# Fitting a nanobody to ribosomal protein bS16

This site on bS16, a protein of the small ribosomal subunit in Gammaproteobacteria, poses a problem of mixed chemistry. Its largely helical surface sets isoleucine, leucine and valine among asparagines and lysines. A binder must cover the nonpolar side chains without stranding their polar neighbours away from water and hydrogen-bond partners.

Target sequence: MLKIRLSRLGRKKRPFYRVIVTNNLNSRDGKFIEKIGFFDPLKSKKSGIQLNIKRLNHWINFGAKVSKRVSYIIKRNISKDINEK

Starting nanobody (VHH): QVQLVESGGGLVQPRGSLRLSCAASGFIEDIIFESWYRQAPGKEREMVSTIFVKSRSTNYSDSVKGRFTISRDNAKNTVYLHMNSLKPEDTAVYYCNAFYDGRVPWGQGTQVTVSS

In silico complex, binder last:
Amino acid sequence: MLKIRLSRLGRKKRPFYRVIVTNNLNSRDGKFIEKIGFFDPLKSKKSGIQLNIKRLNHWINFGAKVSKRVSYIIKRNISKDINEK
Amino acid sequence: QVQLVESGGGLVQPRGSLRLSCAASGFIEDIIFESWYRQAPGKEREMVSTIFVKSRSTNYSDSVKGRFTISRDNAKNTVYLHMNSLKPEDTAVYYCNAFYDGRVPWGQGTQVTVSS
């Protein structure tokens, strides 16, 4: 089963998260299919998150399950698509 | 839960216009964004357009940019797809879905046919 979840990136005391698409059978530290965005919890609301909406919708169309943490981040009104043309 | 009902499909001539509606009911207060997809015979379903409920930000596939407009009437909890300059290639079943607290309910679809 496909999942969309956060994957921790960055150093101790300065965490960043990737928003990744992964197979449900893989561990959290396993391989992922695609990075579709990122989340910086130390920045303010709009500048701390970016998400590629076209890729998000692509994977949702293919049945990916979106984690509660990612759902919460999306709810905060993503201000910019990182792959927007 | 959230339920979605599409309407407004039909037969239209090339270069014509059509407006699709997607009415939402149930626990609609937590809907974050809604999208239109379409599936032509023998093809994979593809994204058409997305609208965020609060920011009103929109996104369009390249194939429909400049011809289609998504909008939302928040008082009626209804999303519209205004389709202009229709082409035979736009013939498909059009579906709406909503992103709601990690869930993705889908409507049943409405047929749009653009004759030649």

All structures and binding outcomes here are computed, and none is measured. Residues are numbered sequentially along each chain, without an antibody numbering scheme. Each round modifies the current lead, the best design so far, and is compared with it. Replacements are always in the binder.

## Round 1

What does F99N, an aromatic-to-amide replacement in CDR3, do to the starting design?

Result: The variant is a far poorer predicted binder and is set aside. Binder F99 lies against target I60, V66, S71 and I74, a mostly nonpolar patch. With asparagine, no reliable binding pose emerges, probably because a small polar amide covers that patch badly.

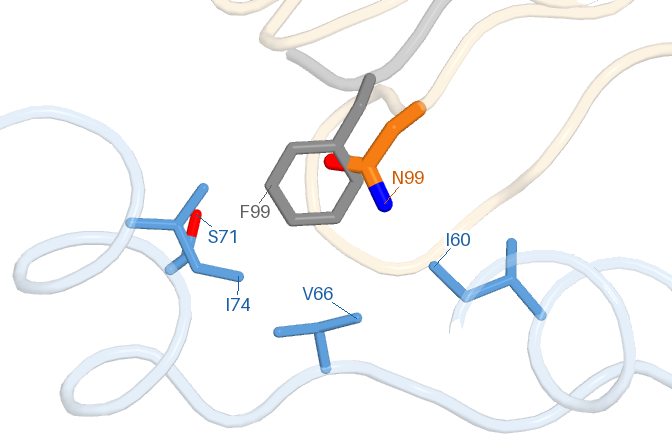
F99N near target I60, V66, S71 and I74, with the old side chain gray, the new one orange and target residues blue. These views use one predicted model apiece and draw its polar contacts as dashes; a bond that most other predictions lack is treated as absent in the text.

## Round 2

How does the design respond to F33P in CDR1?

Result: It is inferior by the computed score, so F33 stays. The phenylalanine rests on target L56, whereas the proline variant cannot be placed with confidence. Proline has less reach and restricts the backbone, and either could be responsible.

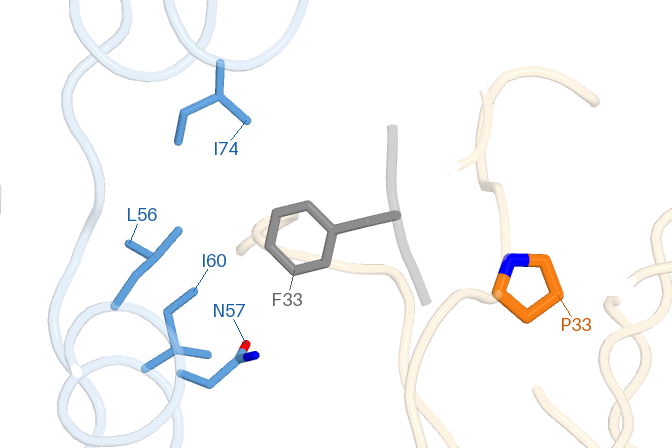
F33P, with the variant laid onto the earlier design's pose, near target L56, N57, I60 and I74.

## Round 3

What follows from D30H/I32E/F33Y/D101M, three replacements in CDR1 and one in CDR3?

Result: This combination is a poorer predicted binder and is dropped. In the current lead, binder D30 forms a salt bridge with target K75, I32 packs against I74 and K75, F33 meets L56, and D101 only grazes S71. The variant has no dependable pose. Removing the salt-bridging acid and putting a charge beside target I74 are both plausible costs, but no single replacement can be blamed.

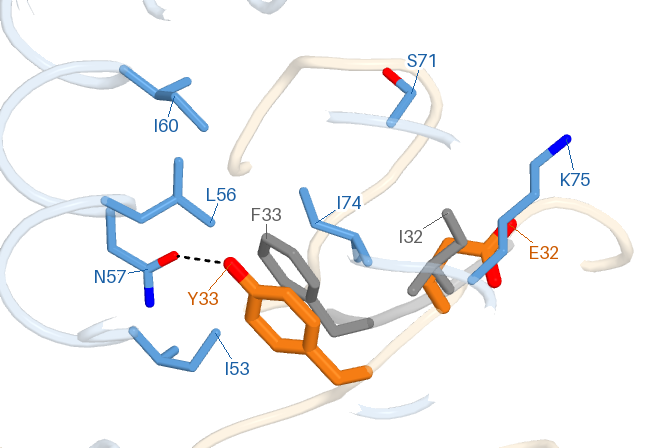
F33Y and I32E near target L56, I60, I74 and K75.

## Round 4

How does S35V/F52Y/F99I/G102Y, spanning all three CDRs, compare with the current lead?

Result: By the computed score it is far inferior, and none of it is kept. Beforehand, binder S35 brushes target N57, F52 leans on I53, F99 covers the patch around V66, and the G102 backbone hydrogen-bonds to S71. Afterward, the binding geometry is uncertain. The new branching and bulk may fit badly, though their effects cannot be separated.

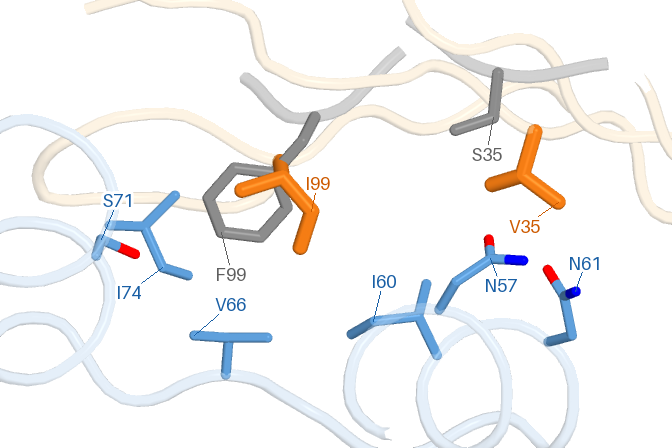
F99I and S35V near target N57, I60, V66 and I74.

## Round 5

What happens when K54S removes a positive charge from CDR2?

Result: Predicted binding is essentially unchanged, and the lysine stays. Neither side chain makes a consistent target contact here, which may explain the indifference. Binder T50 gains packing against target I53 without an evident benefit.

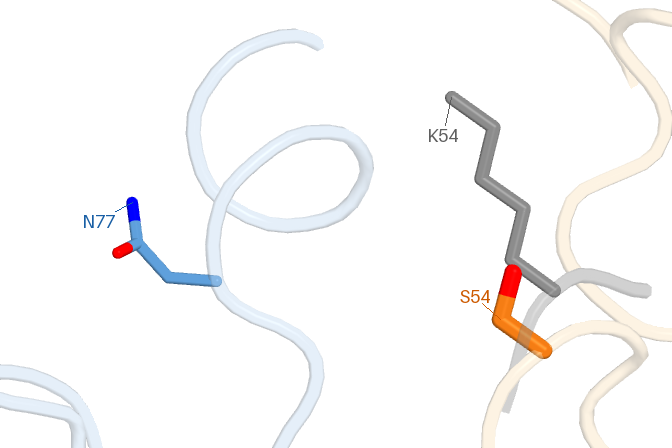
Binder replacement K54S near target N77.

## Round 6

What is the effect of V104P, late in CDR3?

Result: The proline version is a poorer predicted binder and is not adopted. Binder V104 sits against target I60, and without it no convincing pose is found. Both residues are nonpolar, so the likelier causes are proline's shape or its constraint on the loop.

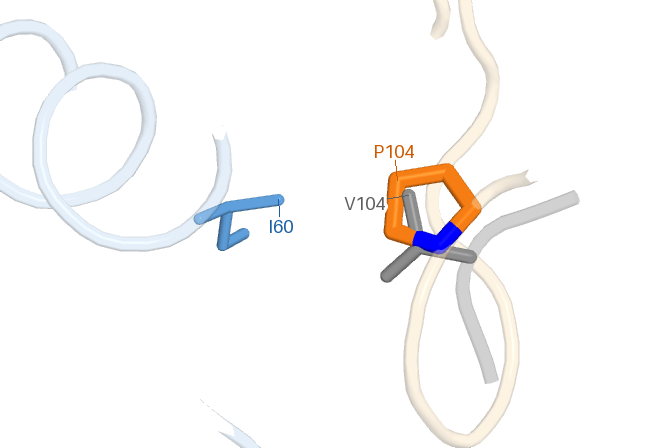
V104P near target I60.

## Round 7

How does N59V, an amide-to-hydrocarbon replacement in CDR2, fare?

Result: It is a better predicted binder and becomes the current lead. Asparagine packs on target K54, while valine reaches both K54 and I53. Binder M47 also settles against target N57. Valine plausibly suits the nonpolar surface formed by the isoleucine and the lysine's hydrocarbon stem.

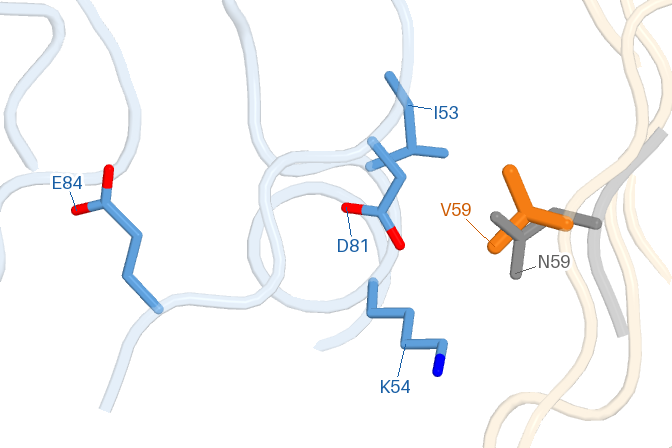
N59V near target I53, K54, D81 and E84.

## Round 8

What comes of adding a side chain to CDR3 through G102N?

Result: The variant is superior by the computed score and takes over as the current lead. Glycine's backbone hydrogen bond to target S71 gives way to asparagine packing on target K65 and V66 and bonding to the V66 backbone. Elsewhere, binder F33 gains target I60, while binder Y37 trades its bonds to N57 and packing on N61 for a hydrogen bond to N61. The gain may reflect both the new loop contacts and this rearrangement.

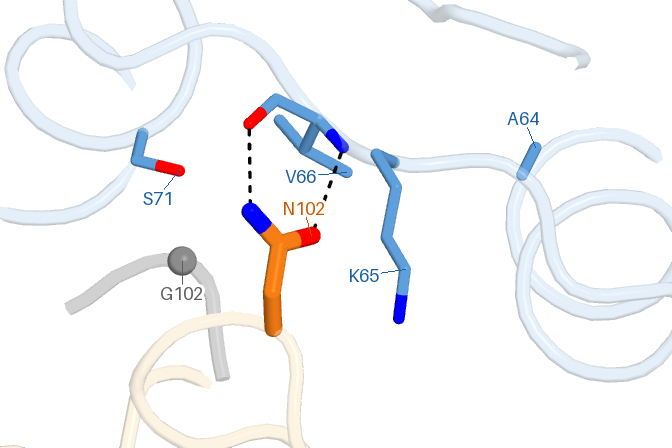
G102N near target A64, K65, V66 and S71.

## Round 9

Where does S35H, a serine-to-histidine replacement in CDR1, leave the design?

Result: It leaves a poorer predicted binder, so serine remains. Serine hardly reaches target N57, whereas histidine packs against it and forms a hydrogen bond. However, binder T50 loses its own bond to N57. The ring may simply displace a well-placed partner, so a new contact need not be a net gain.

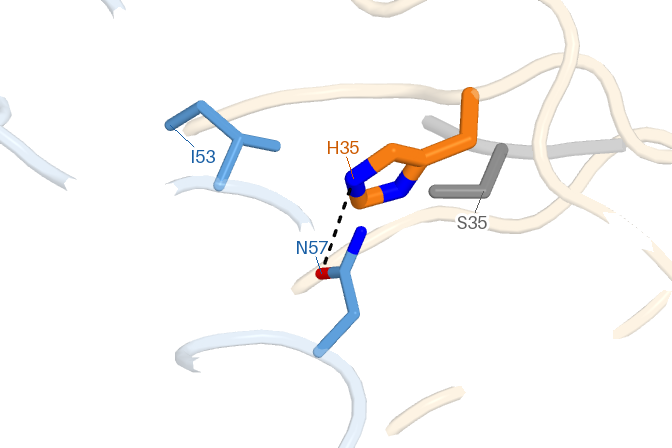
S35H near target I53 and N57.

## Round 10

What does the CDR1 replacement F33V do?

Result: The variant is far inferior by the computed score and is discarded. Binder F33 now spans target L56 and I60, and with valine the complex has no trustworthy arrangement. Together with the proline result, this suggests that the position needs a large ring's reach as well as nonpolar character.

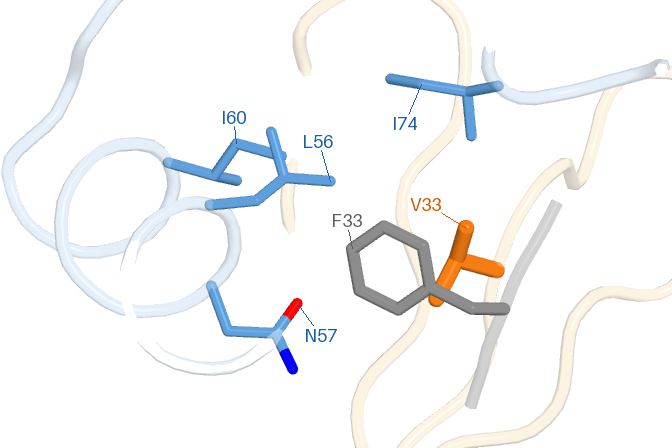
F33V near target L56, N57, I60 and I74.

## Round 11

How does CDR3 respond to F99L, an aromatic-to-aliphatic replacement?

Result: Leucine yields a better predicted binder, which is carried forward. In the current lead, F99 contacts target I60 and V66. Leucine keeps only V66, and the pose shifts. Binder Y37 regains hydrogen bonds to the side chain and backbone of target N57 and packs on it, giving up its bond to N61. Binder F33 loses target I60, and N102 loses target K65.

Unlike the similarly sized asparagine, leucine keeps this position nonpolar. Its smaller bulk relative to phenylalanine may let the binder seat more comfortably.

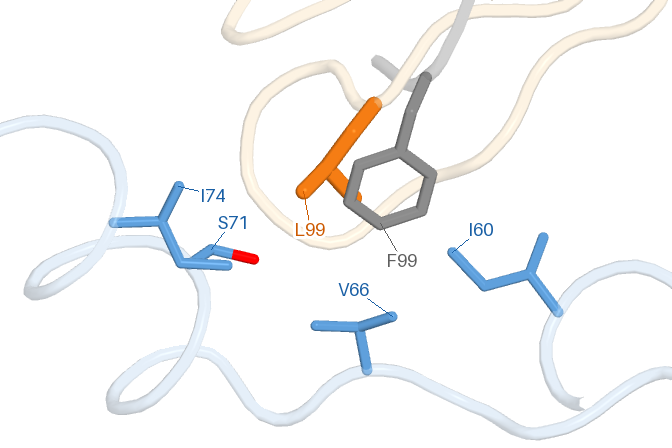
F99L near target I60, V66, S71 and I74.

## Round 12

What is the joint effect of I32L/T50A/S55D/D101T across the three CDRs?

Result: The combination is a far poorer predicted binder and goes no further. It adopts a different pose. Binder residue 32 moves from target S71, I74 and K75 to I60, V66 and I74. Alanine at 50 loses threonine's packing on target I53 and hydrogen bond to N57. Residue 55, which had grazed target I78, forms a salt bridge with K75. Residue 101 swaps its backbone bond to target S71 for bonds to N57 and N61.

These new contacts apparently do not compensate for the old arrangement, but which replacement drives the move is unknown.

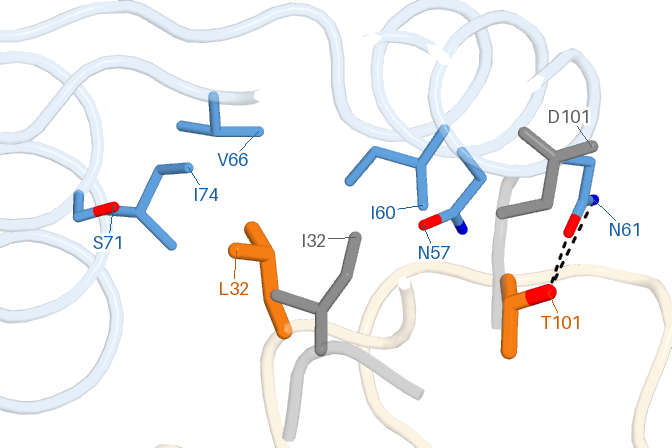
I32L and D101T, with the old binder laid onto the new pose, near target N57, I60, N61, V66 and I74.

## Round 13

What happens when D101E lengthens an acidic side chain in CDR3?

Result: The two designs are about level by the computed score, and D101 stays. Both residues hydrogen-bond to target S71 through their backbone, so side-chain length probably matters little.

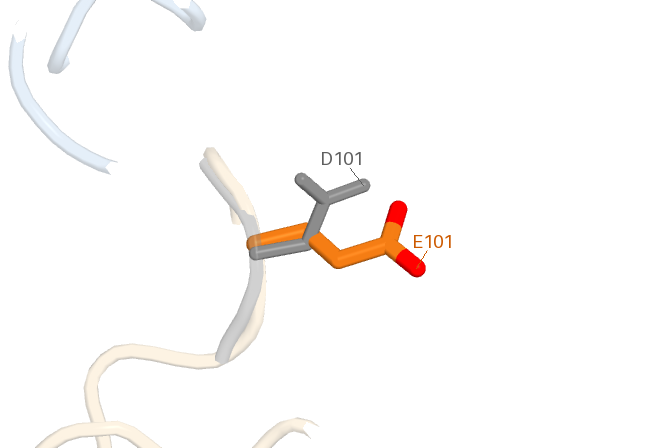
D101E, with no target residue close enough to be drawn.

## Round 14

How does I32V/S55G/V59N/D101G, again involving every CDR, perform?

Result: It is a better predicted binder, and all four replacements enter the current lead. Binder V32 keeps target I74 and K75 but drops S71. G55, like serine, only skims target I78, and G101 preserves the backbone bond to S71. The restored N59 still packs on target I53, and now hydrogen-bonds to target K54 and D81 where valine had packed on K54.

Binder E29 gains a backbone bond to target K75, F33 gains I60 and I74, and D62 loses a salt bridge with target K54. Smaller side chains may let CDR1 settle closer, but this round cannot apportion the credit.

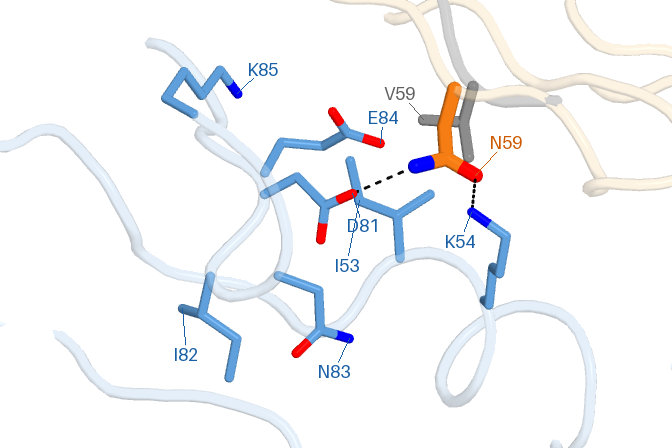
V59N near target I53, K54, D81 and E84.

## Round 15

What follows from T50Q, which puts a longer polar side chain in CDR2?

Result: Glutamine makes the design inferior by the computed score, so threonine is retained. Both hydrogen-bond to target N57, but only threonine packs on I53. The pose shifts: binder S35 and Y37 lose bonds to N57 and F33 loses I74, although R45 gains a bond to the target N61 backbone. The longer chain seems to disturb the network around N57.

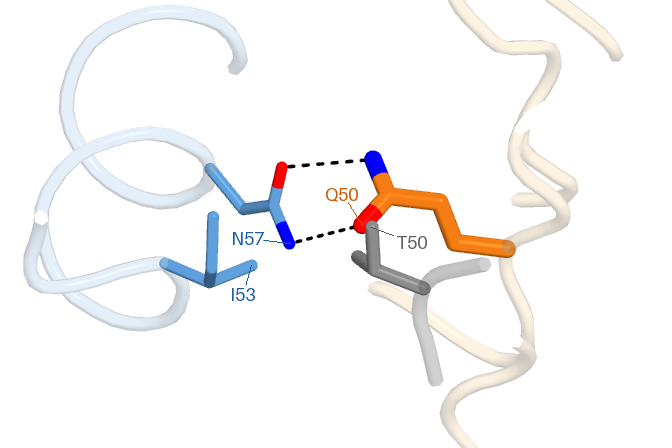
T50Q near target I53 and N57.

## Round 16

What does V32I do by returning one carbon to CDR1?

Result: The variant is a far poorer predicted binder, and V32 stays. Isoleucine adds target S71 to valine's contacts with I74 and K75. Binder R45, F52 and N59 also gain packing, on target N61, I78 and K54 respectively. Yet binder E29 loses its backbone bond to K75, and F33 loses I60 and I74.

Those are the CDR1 contacts gained in round 14. This isolated reversal suggests that, in this background, valine's smaller size lets its neighbours reach the target.

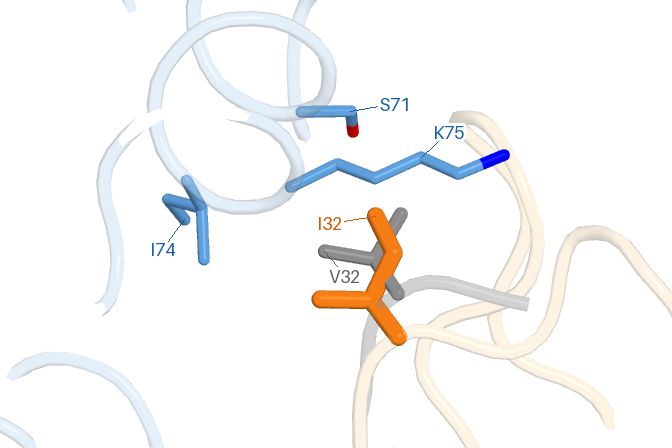
V32I near target S71, I74 and K75.

## What the predictions favor

The best design overall comes from round 14. It carries I32V/S55G/F99L/D101G/G102N and is a far better predicted binder than the start, with a confidently modelled interface.

Final sequence: QVQLVESGGGLVQPRGSLRLSCAASGFIEDIVFESWYRQAPGKEREMVSTIFVKGRSTNYSDSVKGRFTISRDNAKNTVYLHMNSLKPEDTAVYYCNALYGNRVPWGQGTQVTVSS

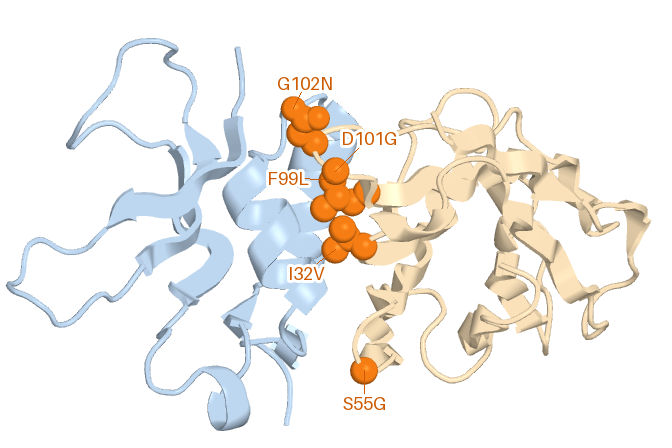
The final complex, with the target pale blue, the binder pale orange and side chains that differ from the start as orange spheres.

The predictions favor a closely fitted nonpolar core. Binder F33 covers target L56, I60 and I74, with a compact V32 beside it on I74 and K75. Leucine suits position 99, against target V66 and S71, while V104 meets I60 and F52 covers L51, I53 and I74.

Around this core, they favor well-placed polar partners. Binder S35, Y37 and T50 hydrogen-bond to target N57, R45 bonds to N61, and D30 pairs with K75. Asparagine is favored over glycine at 102, where it finally rests on target K68. Position 59 can use valine or asparagine against target I53, depending on its surroundings, and position 101 reaches S71 through its backbone.

The predictions argue against proline or valine at 33, asparagine at 99, proline at 104, and the larger side chains tried alone at 32, 35 and 50. At those last three positions, added bulk costs neighbouring residues their contacts, even when it makes new ones.